The target is a DUF3562 domain-containing protein from Rhizobiaceae, or possibly one domain of it. The site is mostly helical, with hydrophobic side chains set among charged ones. The binder is a 116-residue nanobody, and both chains are numbered sequentially, with no antibody scheme. All structures and binding effects here were computed, and none was measured.

Target sequence: MPLEIDMTSDSFDKMVRFLVDDQAVSNDDIRAAIDELDEDLLTARYRSAPVPFERFRLRKVLRAVALERGVGCQSSNSG

Starting nanobody: QVQLVESGGGLVRTGGSLRLSCAASGSSSDLYIMKWYRQAPGLQREWIATILPGNDVIYASSVEGRFTGSRENEETVYLYLNNLEPEDTAVYYCEVKSFSTGESYWGQGTQVTVSS

Here is the predicted structure of the unmutated complex.
Amino acid sequence: MPLEIDMTSDSFDKMVRFLVDDQAVSNDDIRAAIDELDEDLLTARYRSAPVPFERFRLRKVLRAVALERGVGCQSSNSG
Amino acid sequence: QVQLVESGGGLVRTGGSLRLSCAASGSSSDLYIMKWYRQAPGLQREWIATILPGNDVIYASSVEGRFTGSRENEETVYLYLNNLEPEDTAVYYCEVKSFSTGESYWGQGTQVTVSS
């Protein structure tokens, strides 16, 4: 059973750097991706469904990207 | 050294669909970030989607909901183009970035033409 699910701090930092420096990906694109992941995670919690570890990891990466770019991350909880 | 071949382009009418593919060959021990771009004549190259090593995809706002990226395996990704419009006419390019080194490789592109 591979343990590739665990990202090293070096790999995490590289992914964050790639996305922060990628001028083709706009701040709005980053926000939209985070919002979609937040909605997926909330839906899975409501249904007690498992979520692949990679989705949690991607969310952490994108939130770090947003923080470094100075992008406000709006909670999808509106109610 | 990585070689890339895009394919699947063609002529399609408005509202039609196409599947583009990008096949990379070279060292298979690396993890790749694979990105799709397009360029219409006389315009700047436009980013469309980024397919991350974990098969998650980030889309440009202009194509979200109409285009779907996916990874078949370590060497091959797809871009499904749905509800095509004449403004989607362009040469579509794949870029592969080595996750370990950050080096980028580009294919020669595949033409998509959407008629009204």
């Amino acid at each position: 059973m591979p343990l590739e699910i665990d990202m090293t701090s070096d790999s995490f930092d590289k992914m964050v750097r790639f996305l922060v420096d990628d001028q083709a990906v706009s701040n709005d694109d980053i926000r939209a991706a985070i919002d979609e992941l937040d909605e997926d995670l909330l839906t899975a919690r409501y249904r007690s469904a498992p979520v692949p570890f990679e989705r949690f990891r991607l969310r952490k990466v994108l939130r770090a990207v947003a923080l470094e770019r100075g992008v406000g991350c709006q909670s999808s909880n509106s109610g | 050294q990585v070689q890339l071949v895009e394919s699947g382009g063609g002529l399609v009418r408005t509202g039609g669909s196409l599947r583009l593919s990008c096949a990379a060959s070279g060292s298979s021990s690396d993890l790749y970030i694979m990105k799709w771009y397009r360029q219409a004549p006389g315009l700047q190259r436009e980013w469309i989607a980024t397919i991350l090593p974990g098969n998650d995809v980030i889309y440009a706002s202009s194509v979200e909901g109409r285009f779907t990226g996916s990874r078949e395996n370590e060497e091959t990704v797809y871009l499904y183009l749905n509800n095509l419009e004449p403004e989607d006419t362009a040469v579509y390019y794949c870029e592969v970035k080595s996750f370990s080194t950050g080096e980028s490789y580009w294919g020669q592109g595949t033409q998509v033409t959407v008629s009204s």

The starting design, the first baseline, met target Phe18 and Asp22 through CDR1, Met15, Leu19, Arg55 and Leu58 through CDR2, and Lys14, Met15 and Phe18 through CDR3. Its framework lay against target Ala24, Val25 and Asp29.

## Trial 1

Binder aspartate 56 (CDR2), which paired with target Arg55 and touched Leu58, went to tyrosine. Phenylalanine 99 (CDR3), resting on target Lys14, Met15 and Phe18, went to alanine. If tested, this variant should come out behind the baseline. It could not be placed reliably; giving up a salt bridge and a large ring together may have been too costly.

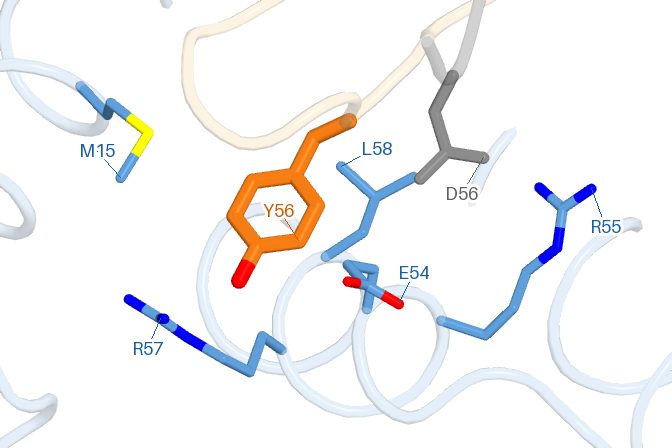
Aspartate 56 to tyrosine near target Arg55 and Leu58, with the old side chain gray, the new one orange and target residues blue. Throughout, dashed lines are the polar contacts of just the one model drawn; only those that persist from model to model count as bonds in the text.

## Trial 2

Isoleucine 58 (CDR2), against target Leu19, became valine, and phenylalanine 99, over target Lys14, Met15 and Phe18, became histidine. The result was a looser predicted binder than the baseline. Its position was uncertain, perhaps because both mutations reduced hydrophobic surface.

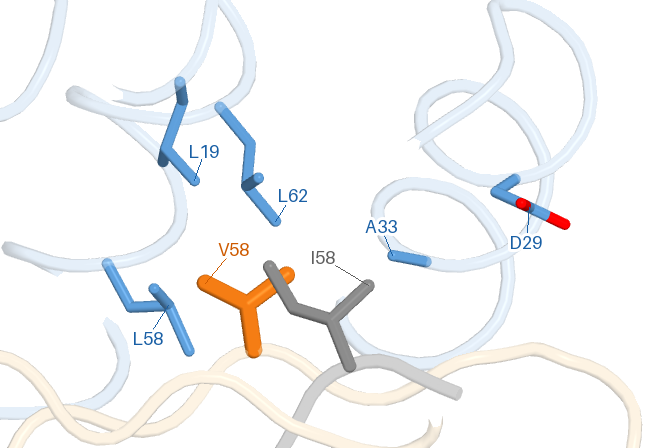
Isoleucine 58 to valine, with target Leu19, Ala33 and Leu62.

## Trial 3

Proline 53 (CDR2), touching target Met15, went to aspartate. Asparagine 55 went to arginine and glutamate 103 to glutamine; neither had a steady partner. Together these hurt predicted binding badly. No dependable pose emerged, though a carboxylate beside the target's methionine was a plausible liability.

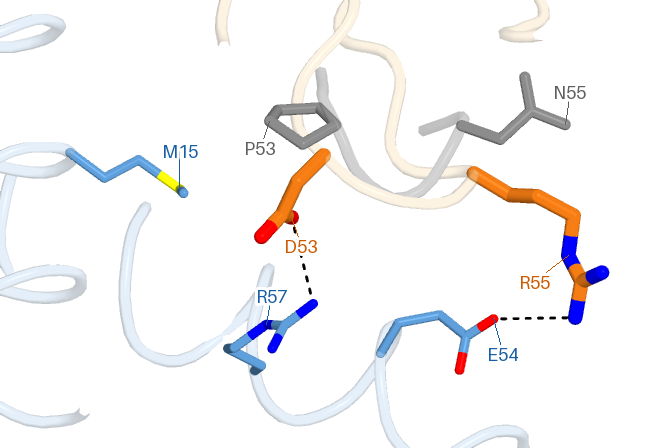
Proline 53 to aspartate and asparagine 55 to arginine, near target Met15, Glu54 and Arg57.

## Trial 4

Proline 53, beside target Met15, became isoleucine, and isoleucine 58, beside target Leu19, became phenylalanine. The modelled interaction benefited, and this became the baseline. Ile53 kept Met15 and added a backbone hydrogen bond to target Arg57. Phe58 spread across target Leu19, Val25, Ala33, Leu58 and Leu62, probably filling hydrophobic space left open before. Binder Leu52 also reached Leu19, and Asp56 paired with Arg57.

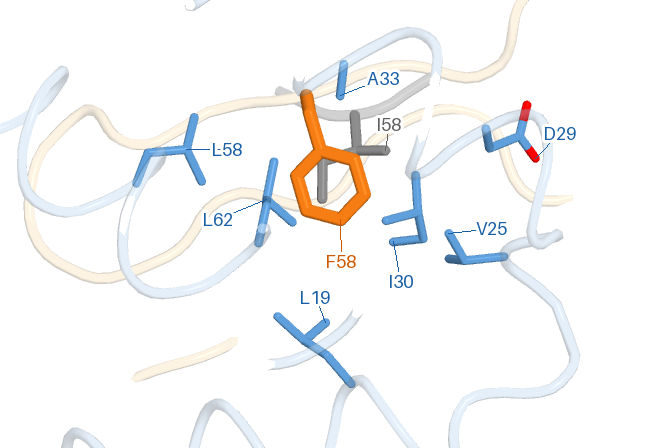
Isoleucine 58 to phenylalanine among target Leu19, Val25, Ala33, Leu58 and Leu62.

## Trial 5

Tyrosine 32 (CDR1), without a steady contact, went to isoleucine, and asparagine 55, grazing target Glu54, to phenylalanine. Phenylalanine 99, covering target Ser11, Lys14, Met15 and Phe18, went to leucine. Predicted recognition was poorer than in the baseline.

The pose shifted. Ile32 found target Met15, and Phe55 met Met15, Arg57 and Val61, but Leu99 kept only Lys14 and Phe18. Binder Ile53 lost its hydrogen bond, and Asp56 traded target Arg57 for Arg55. These losses may have outweighed the added packing.

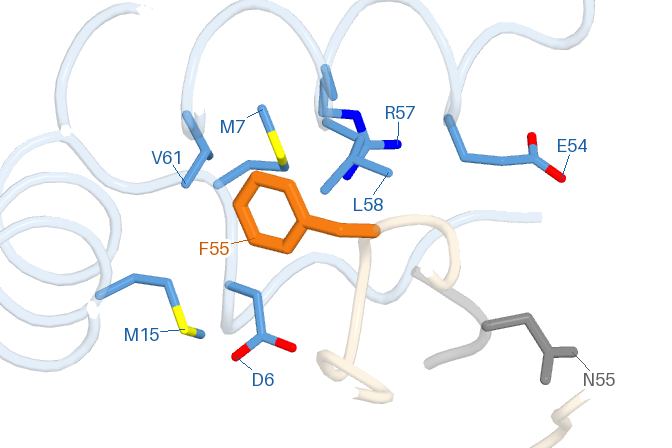
Asparagine 55 to phenylalanine near target Met15, Arg57 and Val61, with the old binder laid onto the new pose.

## Trial 6

Leucine 52 (CDR2), against target Met15 and Leu19, became tyrosine, and lysine 97 (CDR3), against target Phe18, became phenylalanine. According to the structural model, binding decreased sharply. The complex was poorly defined; tyrosine may have been too bulky or polar for the leucine's niche.

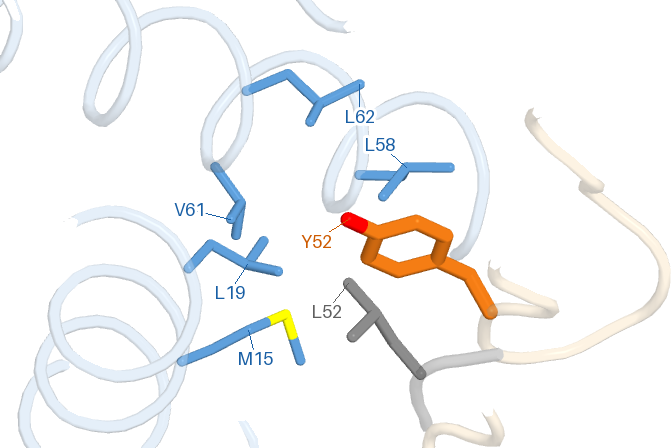
Leucine 52 to tyrosine, with target Met15, Leu19 and Leu58.

## Trial 7

Isoleucine 33 (CDR1), touching target Phe18, went to threonine, and phenylalanine 99, spanning target Ser11, Lys14, Met15 and Phe18, went to leucine. In a test, this pair should fall far behind the baseline. No trustworthy pose was found, possibly because both mutations thinned the hydrophobic cover on Phe18.

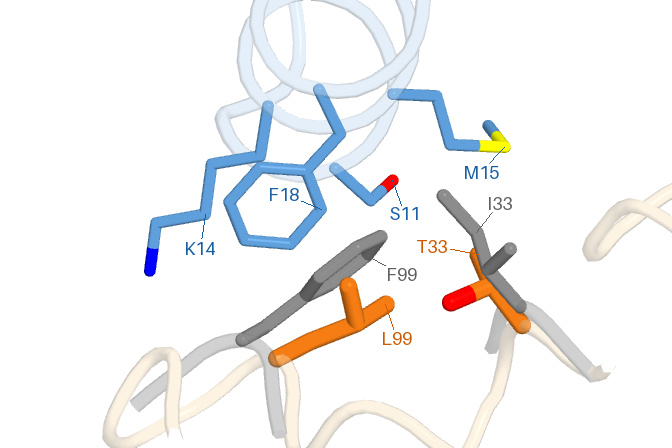
Phenylalanine 99 to leucine and isoleucine 33 to threonine near target Met15 and Phe18, laid onto the earlier pose.

## Trial 8

Aspartate 56, paired with target Arg57 and touching Glu54 and Leu58, became histidine. Valine 57, brushing target Arg55 and Leu58, became glutamate. This gave a much looser predicted binder, with no clear placement. Moving the negative charge along the loop apparently did not replace the salt bridge.

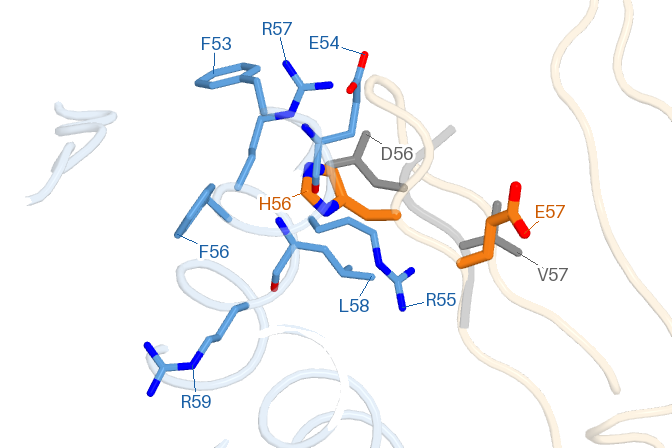
Aspartate 56 to histidine and valine 57 to glutamate near target Arg55, Arg57 and Leu58, laid onto the earlier pose.

## Trial 9

Aspartate 56, still paired with target Arg57, went to tyrosine. Lysine 97, on target Phe18, went to phenylalanine, and phenylalanine 99, over target Ser11, Lys14, Met15 and Phe18, to threonine. The combination helped predicted binding and became the baseline.

In a shifted pose, Tyr56 lay against target Ala33, Glu36 and Leu58 and hydrogen-bonded to Glu36. Phe97 covered target Lys14 and Phe18, while Thr99 touched Met15 and hydrogen-bonded to Ser11 and, through backbone, Lys14. CDR1 gained contacts with target Met15, Phe18 and Leu19, although binder Trp47 left Val25 and Asp29, and Ile53 lost its hydrogen bond. Trial 1 had also combined Tyr56 with a small residue 99, so the difference may lie in the rings now present at 58 and 97.

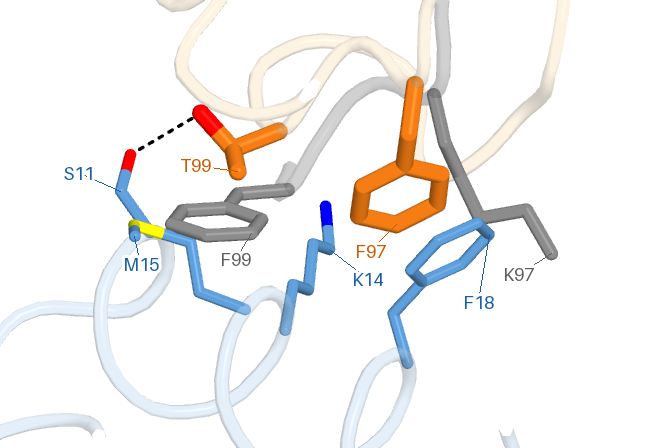
Phenylalanine 99 to threonine and lysine 97 to phenylalanine near target Ser11, Lys14 and Phe18, with the old binder laid onto the new pose.

## Trial 10

Leucine 31 (CDR1), with no steady partner, became isoleucine, and threonine 99, bonded to target Ser11 and Lys14 and touching Met15, became alanine. The modelled interaction was essentially unaffected, and the baseline stayed. Ile31 reached target Met7 and Met15, while Ala99 kept only Ser11, with a backbone hydrogen bond. Gain and loss may have cancelled.

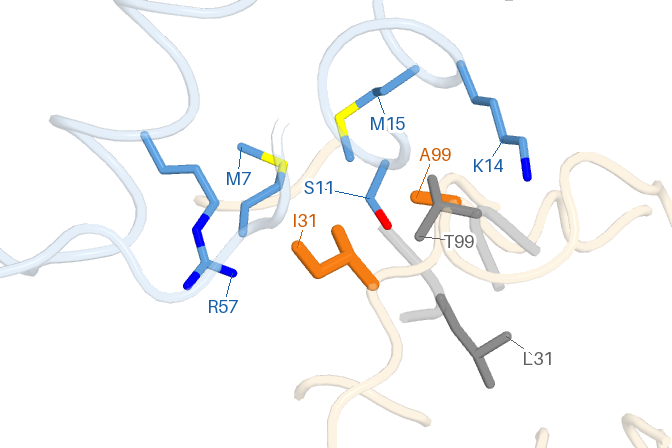
Threonine 99 to alanine and leucine 31 to isoleucine, near target Met7, Ser11 and Met15.

## Trial 11

Phenylalanine 58, now against target Val25, Asp29 and Ala33, went to alanine, and phenylalanine 97, on target Lys14 and Phe18, to tryptophan. Predicted recognition was far poorer than in the baseline, and the pose was unresolved. Alanine probably left a gap, and tryptophan may have crowded its site.

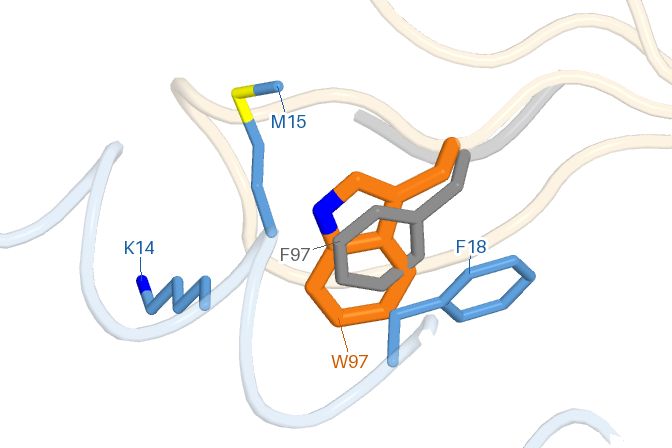
Phenylalanine 97 to tryptophan near target Lys14, Met15 and Phe18, laid onto the earlier pose.

## Trial 12

Methionine 34 (CDR1), which had no lasting target contact, became phenylalanine, and threonine 99, engaging target Ser11, Lys14 and Met15, became alanine. According to the model, binding increased, and this became the baseline.

Phe34 made no steady contact either, and Ala99 touched only Ser11. However, binder Leu31 gained target Met7 and Met15, and Phe97 gained Met15 as Tyr32 let it go. Since Ala99 brought no net gain in trial 10, Phe34 may have helped by repositioning the loops from within.

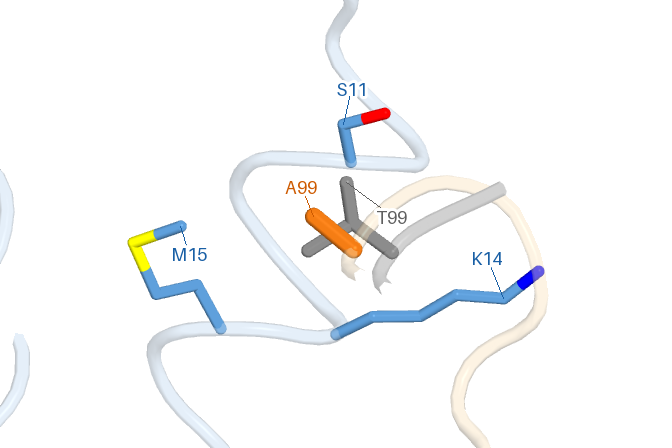
Threonine 99 to alanine beside target Ser11, Lys14 and Met15.

## Trial 13

Tyrosine 56, hydrogen-bonded to target Glu36, went to phenylalanine, and phenylalanine 97, across target Lys14, Met15 and Phe18, went to histidine. If tested, the variant should trail the baseline. Phe56 kept its packing and added target Leu37 but lacked the hydroxyl for Glu36, while His97 held only Phe18. Either loss could account for the result.

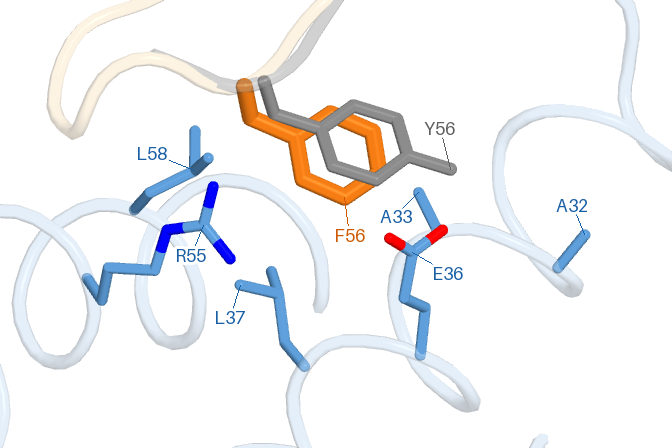
Tyrosine 56 to phenylalanine near target Ala33, Glu36, Leu37 and Leu58.

## Trial 14

Leucine 52, against target Leu19 and Leu58, became isoleucine, and asparagine 55, just reaching target Arg55, became tyrosine. The resulting binder was predicted to be looser. Ile52 added target Leu62 and Tyr55 leaned on Arg55, but binder Gly54 lost its backbone hydrogen bond to Arg55 and Phe97 lost Met15. The new shapes may have nudged the loops out of place.

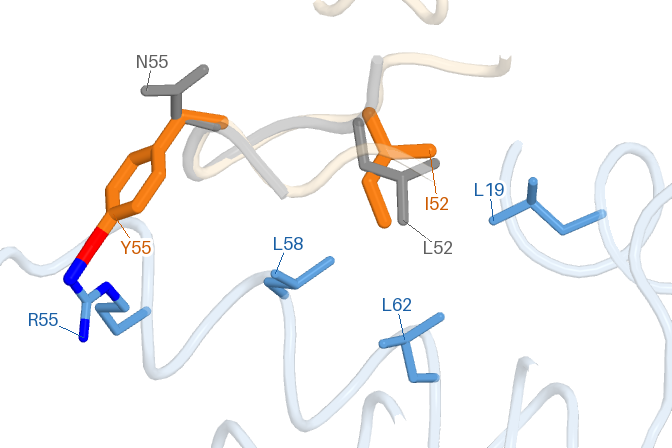
Leucine 52 to isoleucine and asparagine 55 to tyrosine, with target Leu19, Arg55, Leu58 and Leu62.

## Trial 15

Lysine 35 (CDR1), which touched target Phe18 and formed a salt bridge with Asp22, went to glutamine. Phenylalanine 58, against target Val25, Asp29 and Ala33, went to tyrosine. These mutations greatly hurt predicted binding and left the placement uncertain. Glutamine could not supply the charge, and the added hydroxyl may have lacked room.

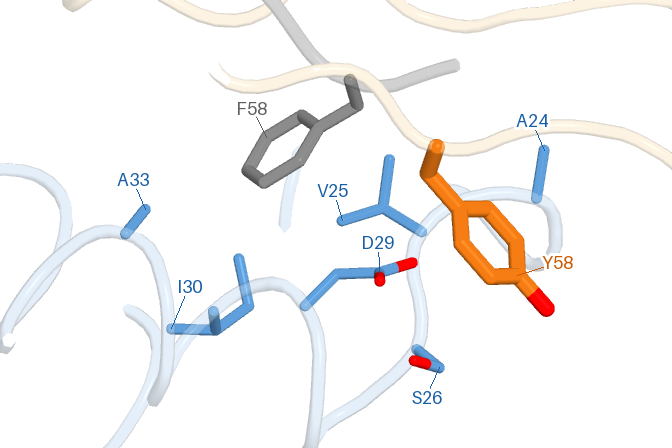
Phenylalanine 58 to tyrosine near target Val25, Asp29 and Ala33.

## Trial 16

Tyrosine 56, bonded to target Glu36, reverted to aspartate, and phenylalanine 97, over target Lys14, Met15 and Phe18, to lysine. Alanine 99, touching target Ser11, became leucine. The modelled interaction suffered heavily.

The pose shifted, with Asp56 regaining target Arg57, Lys97 touching only Phe18, and Leu99 meeting Lys14 and Met15. Binder Phe58 gained target Leu62, but Leu31 lost both methionines and Ile33 lost Leu19. The salt bridge seemed a poor exchange for the two rings and the CDR1 packing.

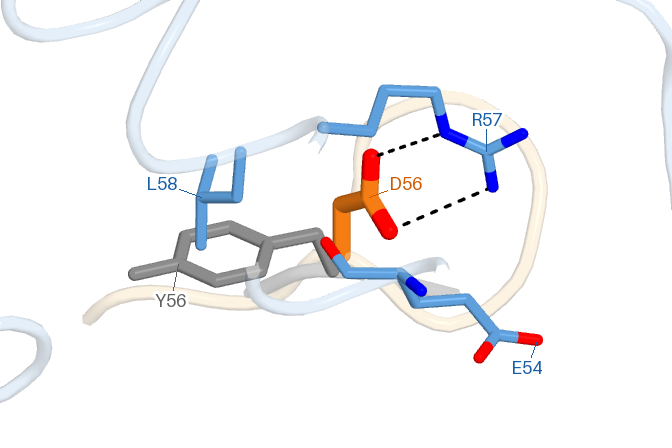
Tyrosine 56 to aspartate near target Glu54, Arg57 and Leu58, with the old binder laid onto the new pose.

## Trial 17

Leucine 52, on target Leu19 and Leu58, went to valine; tyrosine 56, on target Ala33, Glu36 and Leu58, to alanine; and phenylalanine 97, on target Lys14, Met15 and Phe18, to tyrosine. Predicted recognition was poorer than in the baseline. Val52 kept both partners, but Ala56 retained only Leu58. Tyr97 hydrogen-bonded to the Lys14 backbone and lost Met15, while binder Ser100 lost its own bond to Lys14. Reduced packing was the likely cost.

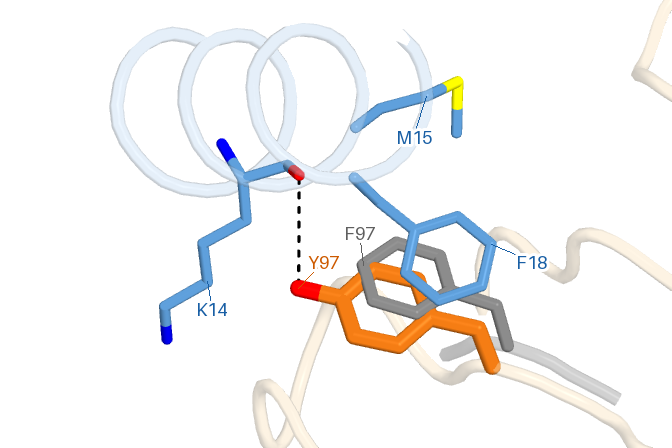
Phenylalanine 97 to tyrosine beside target Lys14, Met15 and Phe18.

## Trial 18

Serine 100, with a backbone hydrogen bond to target Lys14, and glycine 102, skimming the same lysine, both became arginine in CDR3. The model showed a large decrease in binding. Arg100 had no steady partner, Arg102 pressed its positive charge close to Lys14, and binder Phe97 lost target Met15. Repulsion probably compounded the lost bond.

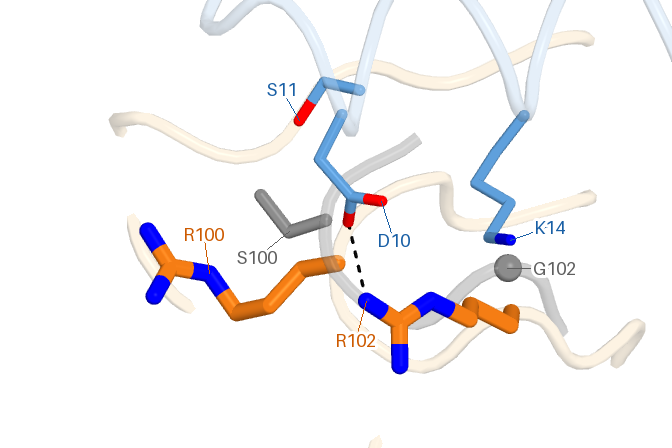
Glycine 102 and serine 100 to arginine, near target Asp10, Ser11 and Lys14.

## Trial 19

Tyrosine 56, bonded to target Glu36, went to aspartate; phenylalanine 58, on target Val25, Asp29 and Ala33, to isoleucine; and phenylalanine 97, on target Lys14, Met15 and Phe18, to arginine. If tested, this variant should land far behind the baseline. It had no reliable pose, plausibly because three rings were removed and both new charges could face like charges.

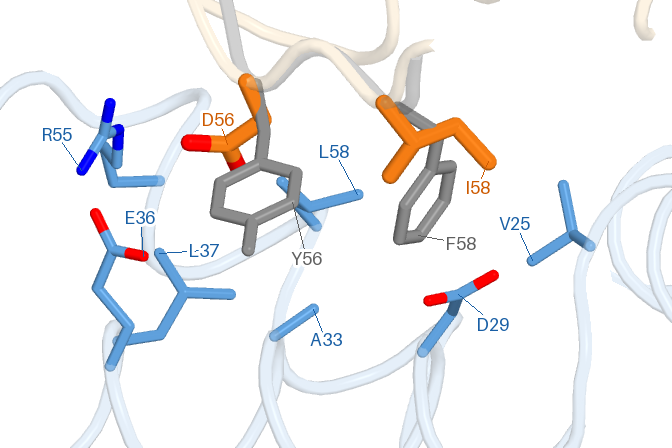
Tyrosine 56 to aspartate and phenylalanine 58 to isoleucine near target Val25, Ala33 and Glu36, laid onto the earlier pose.

## The final design

The best design was that of trial 12, predicted to bind far better than the start, with a confidently modelled interface. It carried methionine 34 to phenylalanine, proline 53 to isoleucine, aspartate 56 to tyrosine, isoleucine 58 to phenylalanine, lysine 97 to phenylalanine and phenylalanine 99 to alanine.

Final sequence: QVQLVESGGGLVRTGGSLRLSCAASGSSSDLYIFKWYRQAPGLQREWIATILIGNYVFYASSVEGRFTGSRENEETVYLYLNNLEPEDTAVYYCEVFSASTGESYWGQGTQVTVSS

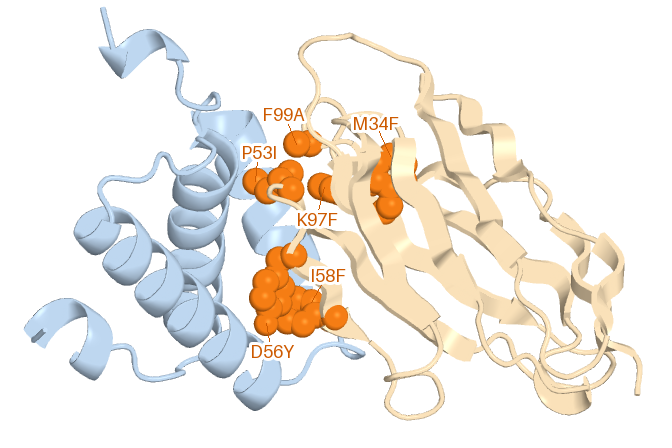
The final complex, with the target pale blue, the binder pale orange and side chains that differ from the start as orange spheres.

## What the target wants

Because mutations always came in groups, preferences at single positions were inferred. The predictions favored broad hydrophobic cover of target Met7, Met15, Phe18, Leu19 and Leu58, supplied by aliphatic residues at binder 31, 33, 52 and 53 and phenylalanine at 97. With that ring present, position 99 could be small. They also favored phenylalanine at 58 against target Val25 and Ala33, tyrosine at 56 for packing and a hydrogen bond to Glu36, and possibly phenylalanine at 34 as internal support.

The polar contacts to preserve were binder Lys35 with target Asp22 and the backbone hydrogen bonds of Gly54 with Arg55 and Ser100 with Lys14. The predictions went against positive charge near target Lys14, polar replacements at binder 33 or 53, rings at 55, and swapping out Leu52, Phe58 or Phe97, even for close relatives. Added contacts tended not to help when they came at the expense of existing hydrogen bonds and packing around target Met15.